# Editing an antibody Fv against 7,8-dihydroneopterin aldolase

The target is 7,8-dihydroneopterin aldolase, a folate biosynthesis enzyme, here from Bacteroidota. The site combines a short helix, its neighboring strands and part of a second helix.

Target sequence: MDVIRLRNIRLYAFHGCLPQETAIGTDYRVDLWVWGDLTQSKKSDNLADTVDYVRLHAIVAREMAQPAKLLEHVVERILQAIWTQEPQVLRAKVRVEKLSPPIGGDVAGVSITVDEYKPN

Starting Fv: VH: EVKLVESGGGLVKPGGSLKLSCAASGFNFSSSVMSWVRQTADKRLEWVASINDESFKVYSGSVKGRFTISRDIARNILYLQMSSLRSEDTAMYYCARIDDDSLAMSHWGQGTLVTVSS VL: DVVVTQTPLSLPVSLGDQASISCRSSEVLPGVDLSEFLEWYLQKPGQSPKLLIYKASNRAPGVPDRFSGSGSGTDFTLKISRVEAEDLGVYYCFDRFYPDKKFGGGTKLEIK

In silico complex, binder last:
């Protein structure tokens, strides 16, 4: 089973637990791994036969644009959209990281990573 | 009653510096998101900077590296430290409070005029 | 770069007319819906701006129901069902979604 990886998707977004925290927004990093069968596209060289990474990026961007209180909720929305819109994807791993500005005591970011097989 | 009163505007030469103040009352200043917005003579509005309750700061591209937003929680004052001023920084500068429910700039001060001219 | 385009730039009306103002923000992210982040402000002559509409369609407290906001994606509209003298001034839309938050250029509502 082959993997397609979208590395370091940078987006500005408004996730958080309090409305005041989300009024301004901040920078996020998303990493996406999808597993599927690329046997057909390897032979045909046809864009219609592959898992489309342009559509995968669009899914991530649209779900990240909708504010959520919890990072795991936005990860769940991304996974559900992948299952629905890219049906040939069999497994997906998503990492969403909130990139904080440097503060004393310095946490570079907070992330959630989810790795799931397509449900049935 | 929410009140915001800007001060510190004036005439300054290009390359100069100026510090604006916004005295705030009638709300919990320490937990509030605040912004600076400026209006040029042609009436265009431009967002300048915002600061949240955790002192996270964000700046427009036109002022980043030259302006610093800050606050004094004990005195309920929002600041805008302006450096390397240019003629295009000439504007009426407003402070604004962002409302918790709307997440929009629900209250604005009267403004303070900054003129950058040789 | 994000551009917020407002039309018309000037809108002459008679009192009692319906008025409509359009706001379009750049679609930097394909398929984005900016409704949560689209606001309208009114600046009356000699006054500071005041919040009119937030989240594309919600009236701020004290705003009469003759004002309505609508739209989705990157295209939004402010309507005034019956213009009154107190509605005259400059209307601005504001997109706070992107890191560099942007106002539209303004629409001056004025008497014919």
């Amino acid at each position: 089973m082959d993997v397609i990886r979208l590395r370091n998707i940078r987006l500005y977004a408004f996730h958080g637990c309090l409305p005041q925290e989300t009024a301004i927004g901040t920078d996020y990093r998303v990493d996406l791994w999808v597993w599927g069968d690329l046997t057909q596209s390897k032979k045909s060289d046809n864009l219609a036969d592959t898992v489309d990474y342009v559509r995968l990026h669009a899914i991530v961007a649209r779900e990240m644009a909708q504010p959520a209180k919890l990072l795991e909720h936005v990860v769940e929305r991304i996974l559900q959209a992948i299952w629905t819109q890219e049906p040939q994807v069999l497994r997906a791993k998503v990492r969403v990281e909130k990139l904080s500005p440097p503060i004393g005591g310095d946490v570079a970011g907070v992330s959630i990573t989810v790795d799931e097989y397509k449900p049935n | 009653e929410v009140k915001l009163v800007e001060s510190g505007g004036g005439l300054v030469k290009p390359g100069g510096s100026l510090k604006l103040s916004c005295a705030a009352s009638g709300f919990n200043f320490s937990s509030s998101v605040m912004s600076w917005v400026r209006q040029t003579a042609d009436k265009r509005l431009e967002w300048v900077a915002s600061i949240n309750d955790e002192s996270f700061k964000v700046y427009s591209g036109s002022v980043k590296g030259r302006f610093t937003i800050s606050r004094d929680i004990a005195r309920n004052i929002l600041y805008l430290q302006m450096s390397s001023l240019r003629s295009e920084d000439t504007a009426m500068y407003y402070c604004a409070r962002i409302d918790d429910d709307s997440l929009a700039m629900s209250h604005w001060g009267q403004g303070t005029l900054v003129t950058v001219s040789s | 770069d994000v551009v917020v385009t407002q039309t018309p730039l000037s809108l002459p009306v008679s009192l009692g007319d319906q008025a409509s103002i359009s706001c379009r923000s750049s679609e930097v992210l394909p398929g984005v819906d900016l409704s949560e982040f689209l606001e309208w402000y009114l600046q009356k002559p000699g006054q500071s701006p005041k919040l009119l509409i937030y989240k594309a369609s919600n009236r701020a407290p004290g705003v009469p129901d003759r004002f309505s906001g609508s739209g989705s994606g990157t295209d939004f509209t402010l309507k005034i069902s019956r213009v009154e003298a107190e509605d005259l001034g400059v209307y601005y839309c504001f997109d706070r979604f992107y890191p560099d938050k942007k106002f539209g250029g303004g629409t001056k509502l004025e008497i014919k």

HC and LC mark the antibody's heavy- and light-chain residues, numbered sequentially along each chain. All structures and outcomes here are computed, and none reflects a measured affinity. Each mutant is made from, and compared with, the working design, meaning the best so far.

## Both chains around the short helix

LC F37→W with LC R96→W is predicted to bind far worse. In the starting design, LC F37 in CDR-L1 rests against target F14 and P67, while LC R96 in CDR-L3 hydrogen-bonds to the backbone of target A23. The mutant cannot be placed reliably. Two tryptophans may crowd this patch, but their effects cannot be separated.

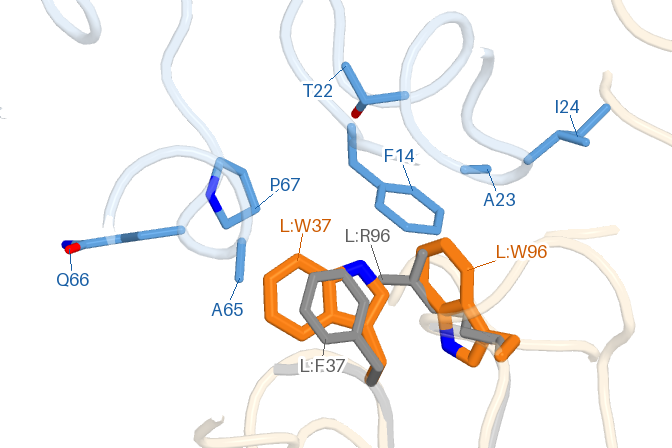
LC F37→W and R96→W, laid onto the earlier design's pose near target F14, A23 and P67, with old side chains gray, new ones orange and target residues blue. Dashes in these pictures mark polar contacts in a single prediction; the discussion ignores those that don't recur across predictions.

HC S50→Y with HC F56→L is strongly disfavored by the calculation. Both original CDR-H2 residues contact target I24, and HC F56 also reaches target T26. No dependable pose emerges. Enlarging one side chain and shrinking the other plausibly spoils the fit around the isoleucine.

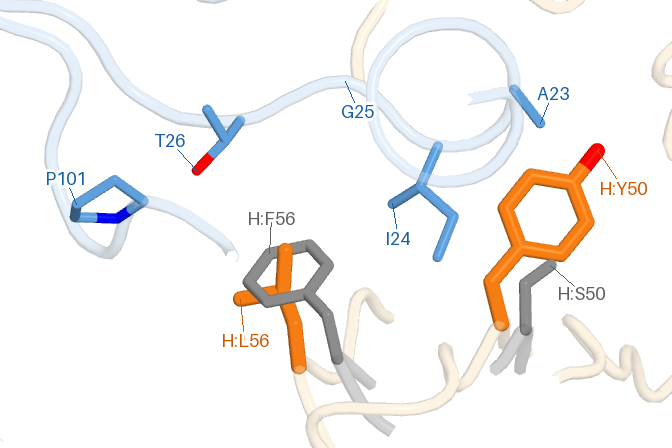
HC S50→Y and F56→L near target I24, G25 and T26.

For LC L29→S with LC R96→L, predicted binding is greatly reduced. LC L29 in CDR-L1 only grazes target L11 and A61, and a leucine side chain cannot supply the hydrogen bond made by LC R96. The modelled complex is too uncertain to show which edit matters.

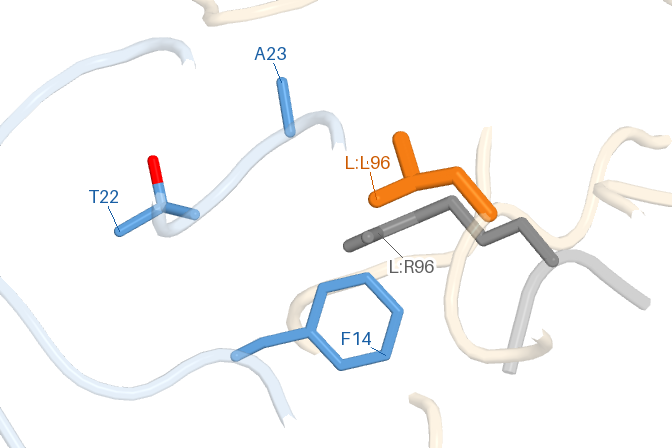
LC R96→L near target F14, T22 and A23.

HC I98→A is predicted to impair binding. This CDR-H3 isoleucine only brushes target A23, and alanine makes no consistent contact. New contacts elsewhere (HC D53 with target Q20, HC E54 with target P102, LC L29 with target A61) do not compensate. The isoleucine may help support the shape of its loop.

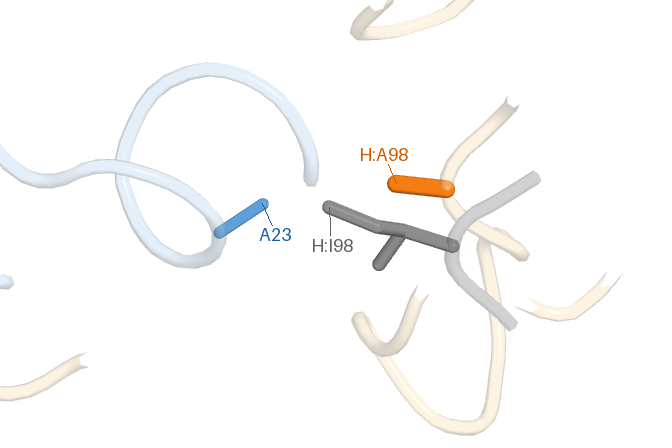
HC I98→A beside target A23.

## CDR-H1 and the light-chain aromatic patch

HC V33→H is predicted to impair binding severely. The valine lies against target Q20 and I24, and its replacement leaves no reliable pose. A rigid, polar ring probably suits this partly hydrophobic surface less well than an aliphatic side chain.

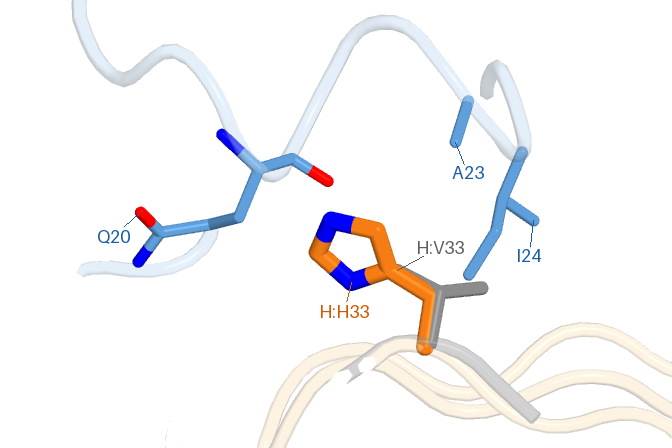
HC V33→H near target Q20, A23 and I24.

HC S31→T is predicted to improve binding. The serine forms a backbone hydrogen bond with target Q20, whereas threonine only lightly contacts target P19. These contacts do not explain the gain, though β-branching might steady CDR-H1. The edit enters the working design.

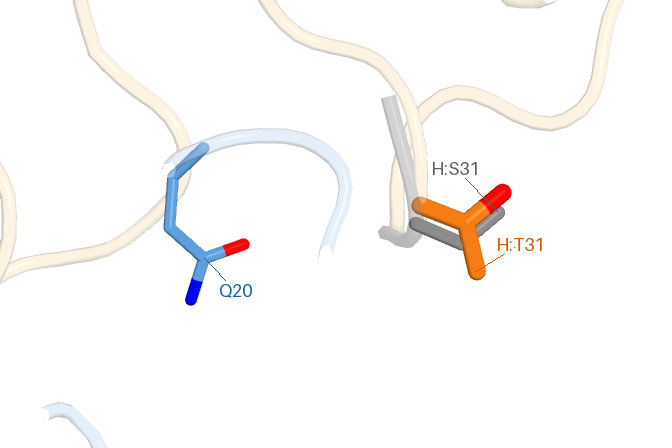
HC S31→T beside target Q20.

LC F37→Y with LC P99→I is predicted to bind much worse. Tyrosine keeps target F14 and hydrogen-bonds to the backbone of target A65, but loses target P67. Isoleucine, like the CDR-L3 proline it replaces, contacts target Y12. Meanwhile, HC V33 trades target P19 and I24 for A23, and HC N52 meets target I24 and moves its hydrogen bond to the backbone of target Q20. This suggests a shift of the whole Fv that the added hydrogen bond cannot offset.

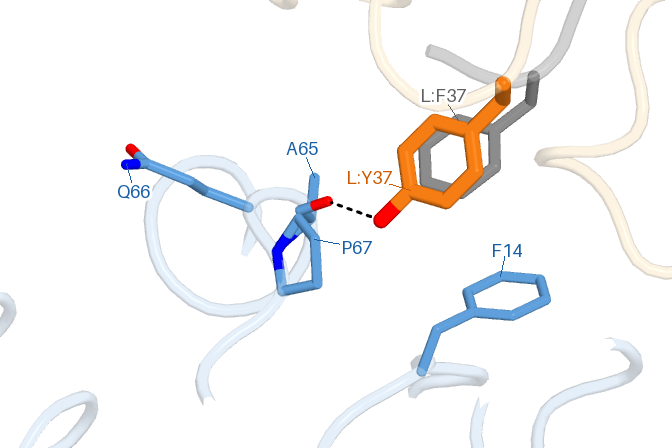
LC F37→Y near target F14, A65 and P67.

HC V33→L with LC P99→K is favored by the calculation. Leucine keeps the valine's contacts with target P19, Q20 and I24. Lysine stays against target Y12 and adds a salt bridge to target D27, while HC N52 loses its hydrogen bond to target Q20. The charge pair is a plausible source of the gain, although neither edit is tested alone. Both are carried forward.

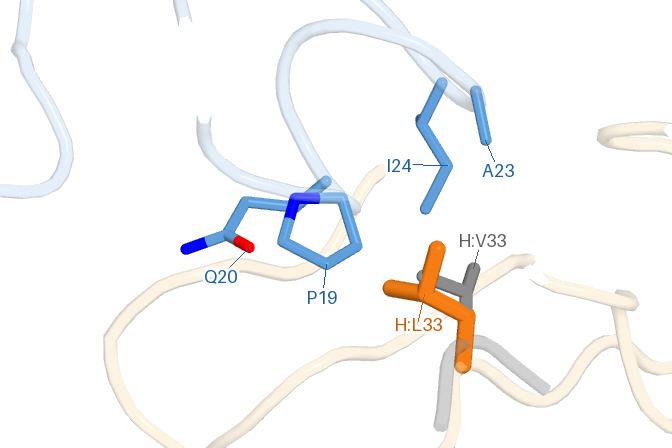
HC V33→L near target P19, Q20 and I24.

## CDR-L3 and the heavy chain along the strands

With LC R96→P, predicted binding is sharply reduced. The arginine now hydrogen-bonds to the backbone of target T22 and A23, whereas proline merely skims target F14. HC F56 also loses target T26, and LC V32 loses target A65. This single edit suggests that arginine anchors the end of the short helix, consistent with the earlier tryptophan and leucine mutants, though proline may also distort the loop.

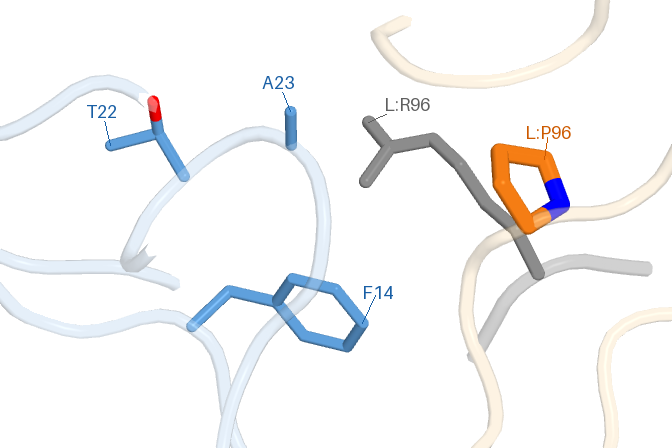
LC R96→P near target F14, T22 and A23.

LC Y98→W with LC K101→Y is heavily disfavored by the calculation. LC Y98 has only marginal contact with target Y12, but LC K101 lies along target I24 and hydrogen-bonds to its backbone. The mutant's placement is uncertain. Losing the lysine's flexible reach or adding aromatic bulk could be responsible.

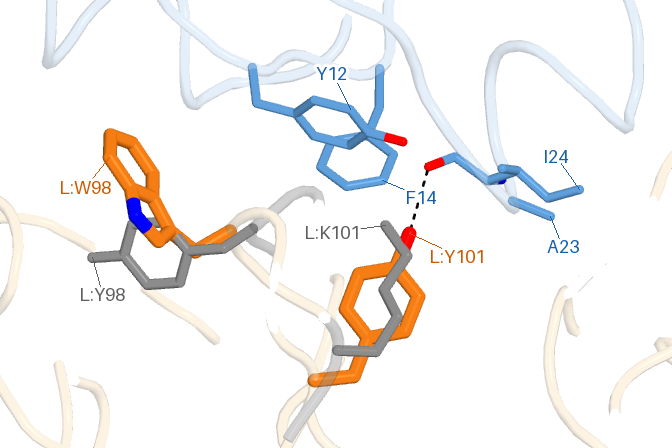
LC Y98→W and K101→Y near target Y12, F14 and I24.

HC V58→R with HC L103→G is predicted to bind better. Where the CDR-H2 valine contacts only target I24, arginine lies along both I24 and T26 and hydrogen-bonds to target Y12, T26 and the backbone of G25. In CDR-H3, glycine gives up the leucine's packing against target T22 and A23, keeping just a faint touch on A23. HC I98 gains target I24 and HC D100 gains target P19, while HC F56 loses target T26. The arginine's polar network may drive the gain, or glycine may let its loop settle closer. Both edits join the working design.

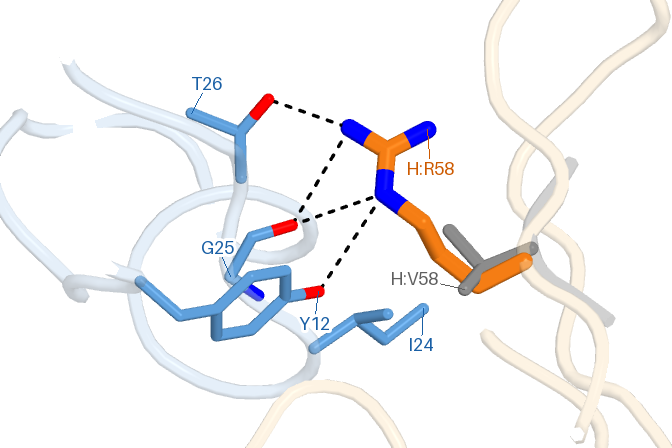
HC V58→R near target Y12, I24, G25 and T26.

## The light chain toward the second helix

LC F37→K with LC K99→Y is predicted to impair binding greatly. The pair puts a charge where phenylalanine meets target F14 and P67, and removes the charge that pairs with target D27. Either could be costly, and no trustworthy pose is available to distinguish them.

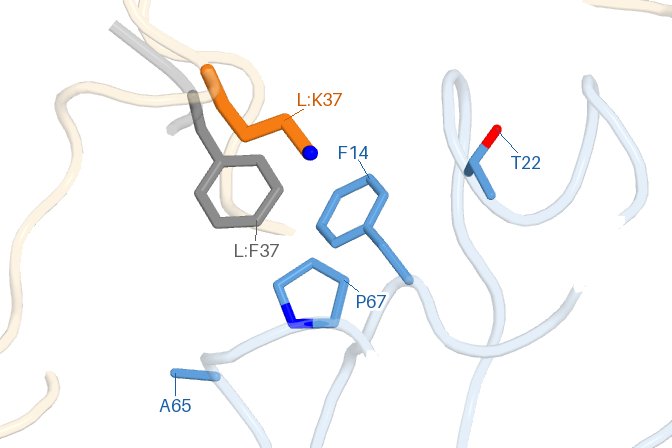
LC F37→K near target F14, A65 and P67.

For LC G31→A with LC F37→L, predicted binding is much reduced. Alanine, like glycine, only brushes target R62. Leucine retains target F14 but not P67. LC R96 gains packing against target A23, but LC F97 loses target F14 and HC R58 loses its hydrogen bond to target Y12. Leucine may be too small to span the patch, though replacing a loop glycine could also contribute.

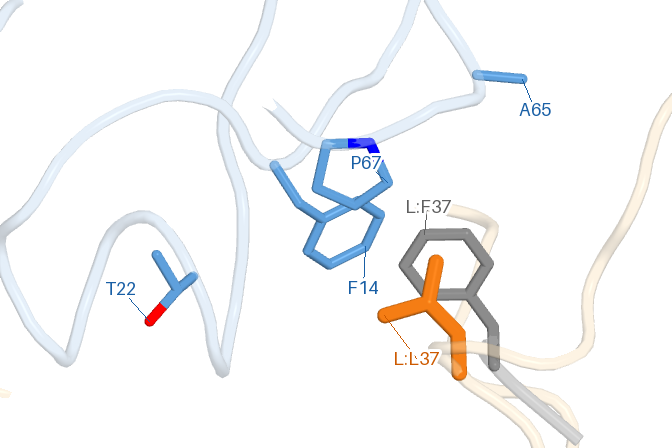
LC F37→L near target F14, A65 and P67.

LC V32→E is predicted to bind worse. This CDR-L1 valine sits against target A61 and A65, while glutamate finds no stable partner. LC L29 gains target H57, but HC R58 loses its packing against target T26 and LC F97 loses target F14. The alanine surface probably offers little to a carboxylate.

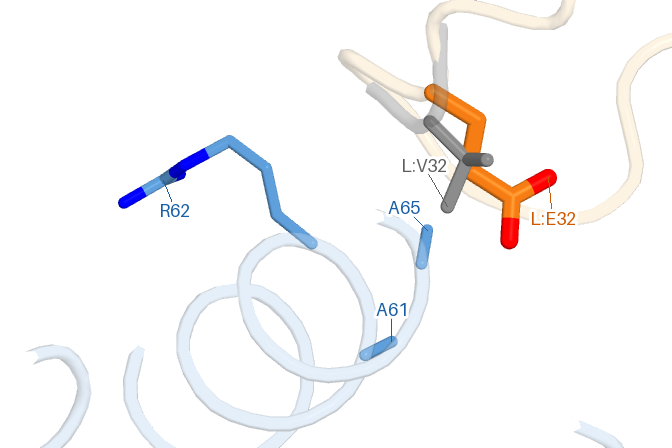
LC V32→E near target A61, R62 and A65.

## The assembled interface

The best design carries HC S31→T, V33→L, V58→R and L103→G, together with LC P99→K. It is predicted to bind far better than the starting Fv, with a confidently modelled interface.

Final Fv: VH: EVKLVESGGGLVKPGGSLKLSCAASGFNFSTSLMSWVRQTADKRLEWVASINDESFKRYSGSVKGRFTISRDIARNILYLQMSSLRSEDTAMYYCARIDDDSGAMSHWGQGTLVTVSS VL: DVVVTQTPLSLPVSLGDQASISCRSSEVLPGVDLSEFLEWYLQKPGQSPKLLIYKASNRAPGVPDRFSGSGSGTDFTLKISRVEAEDLGVYYCFDRFYKDKKFGGGTKLEIK

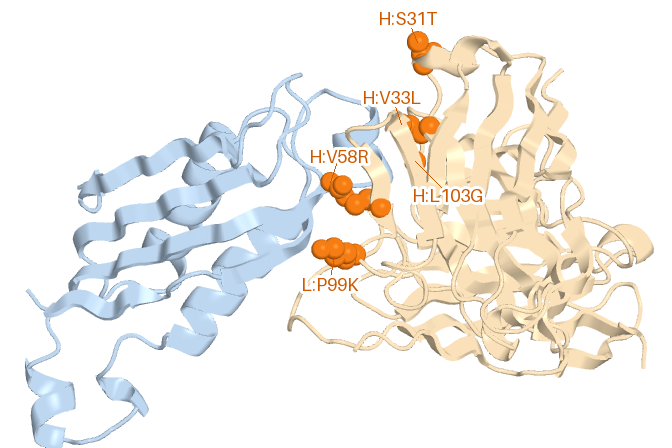
The final complex, with the target pale blue, the binder pale orange and side chains that differ from the start as orange spheres.

The predictions favor a close, largely nonpolar enclosure of target I24 by HC L33, S50, F56 and I98, with HC L33 also covering target P19 and Q20. Around it, they favor long, basic side chains with specific partners: LC R96 and K101 for the backbone of target T22–I24, HC R58 for target Y12, G25 and T26, and LC K99 for target D27. The neighboring patch suits hydrophobic residues, with LC F37 and F97 against target F14 and LC V32 against target A61 and A65. Threonine is preferred to serine at HC 31, for unclear reasons.

Single edits argue against histidine at HC 33, alanine at HC 98, glutamate at LC 32 and proline at LC 96. Every mutant replacing LC F37 is also disfavored, as are those placing aromatics at HC 50 or LC 101, but each carries a second edit, so these cautions are less certain.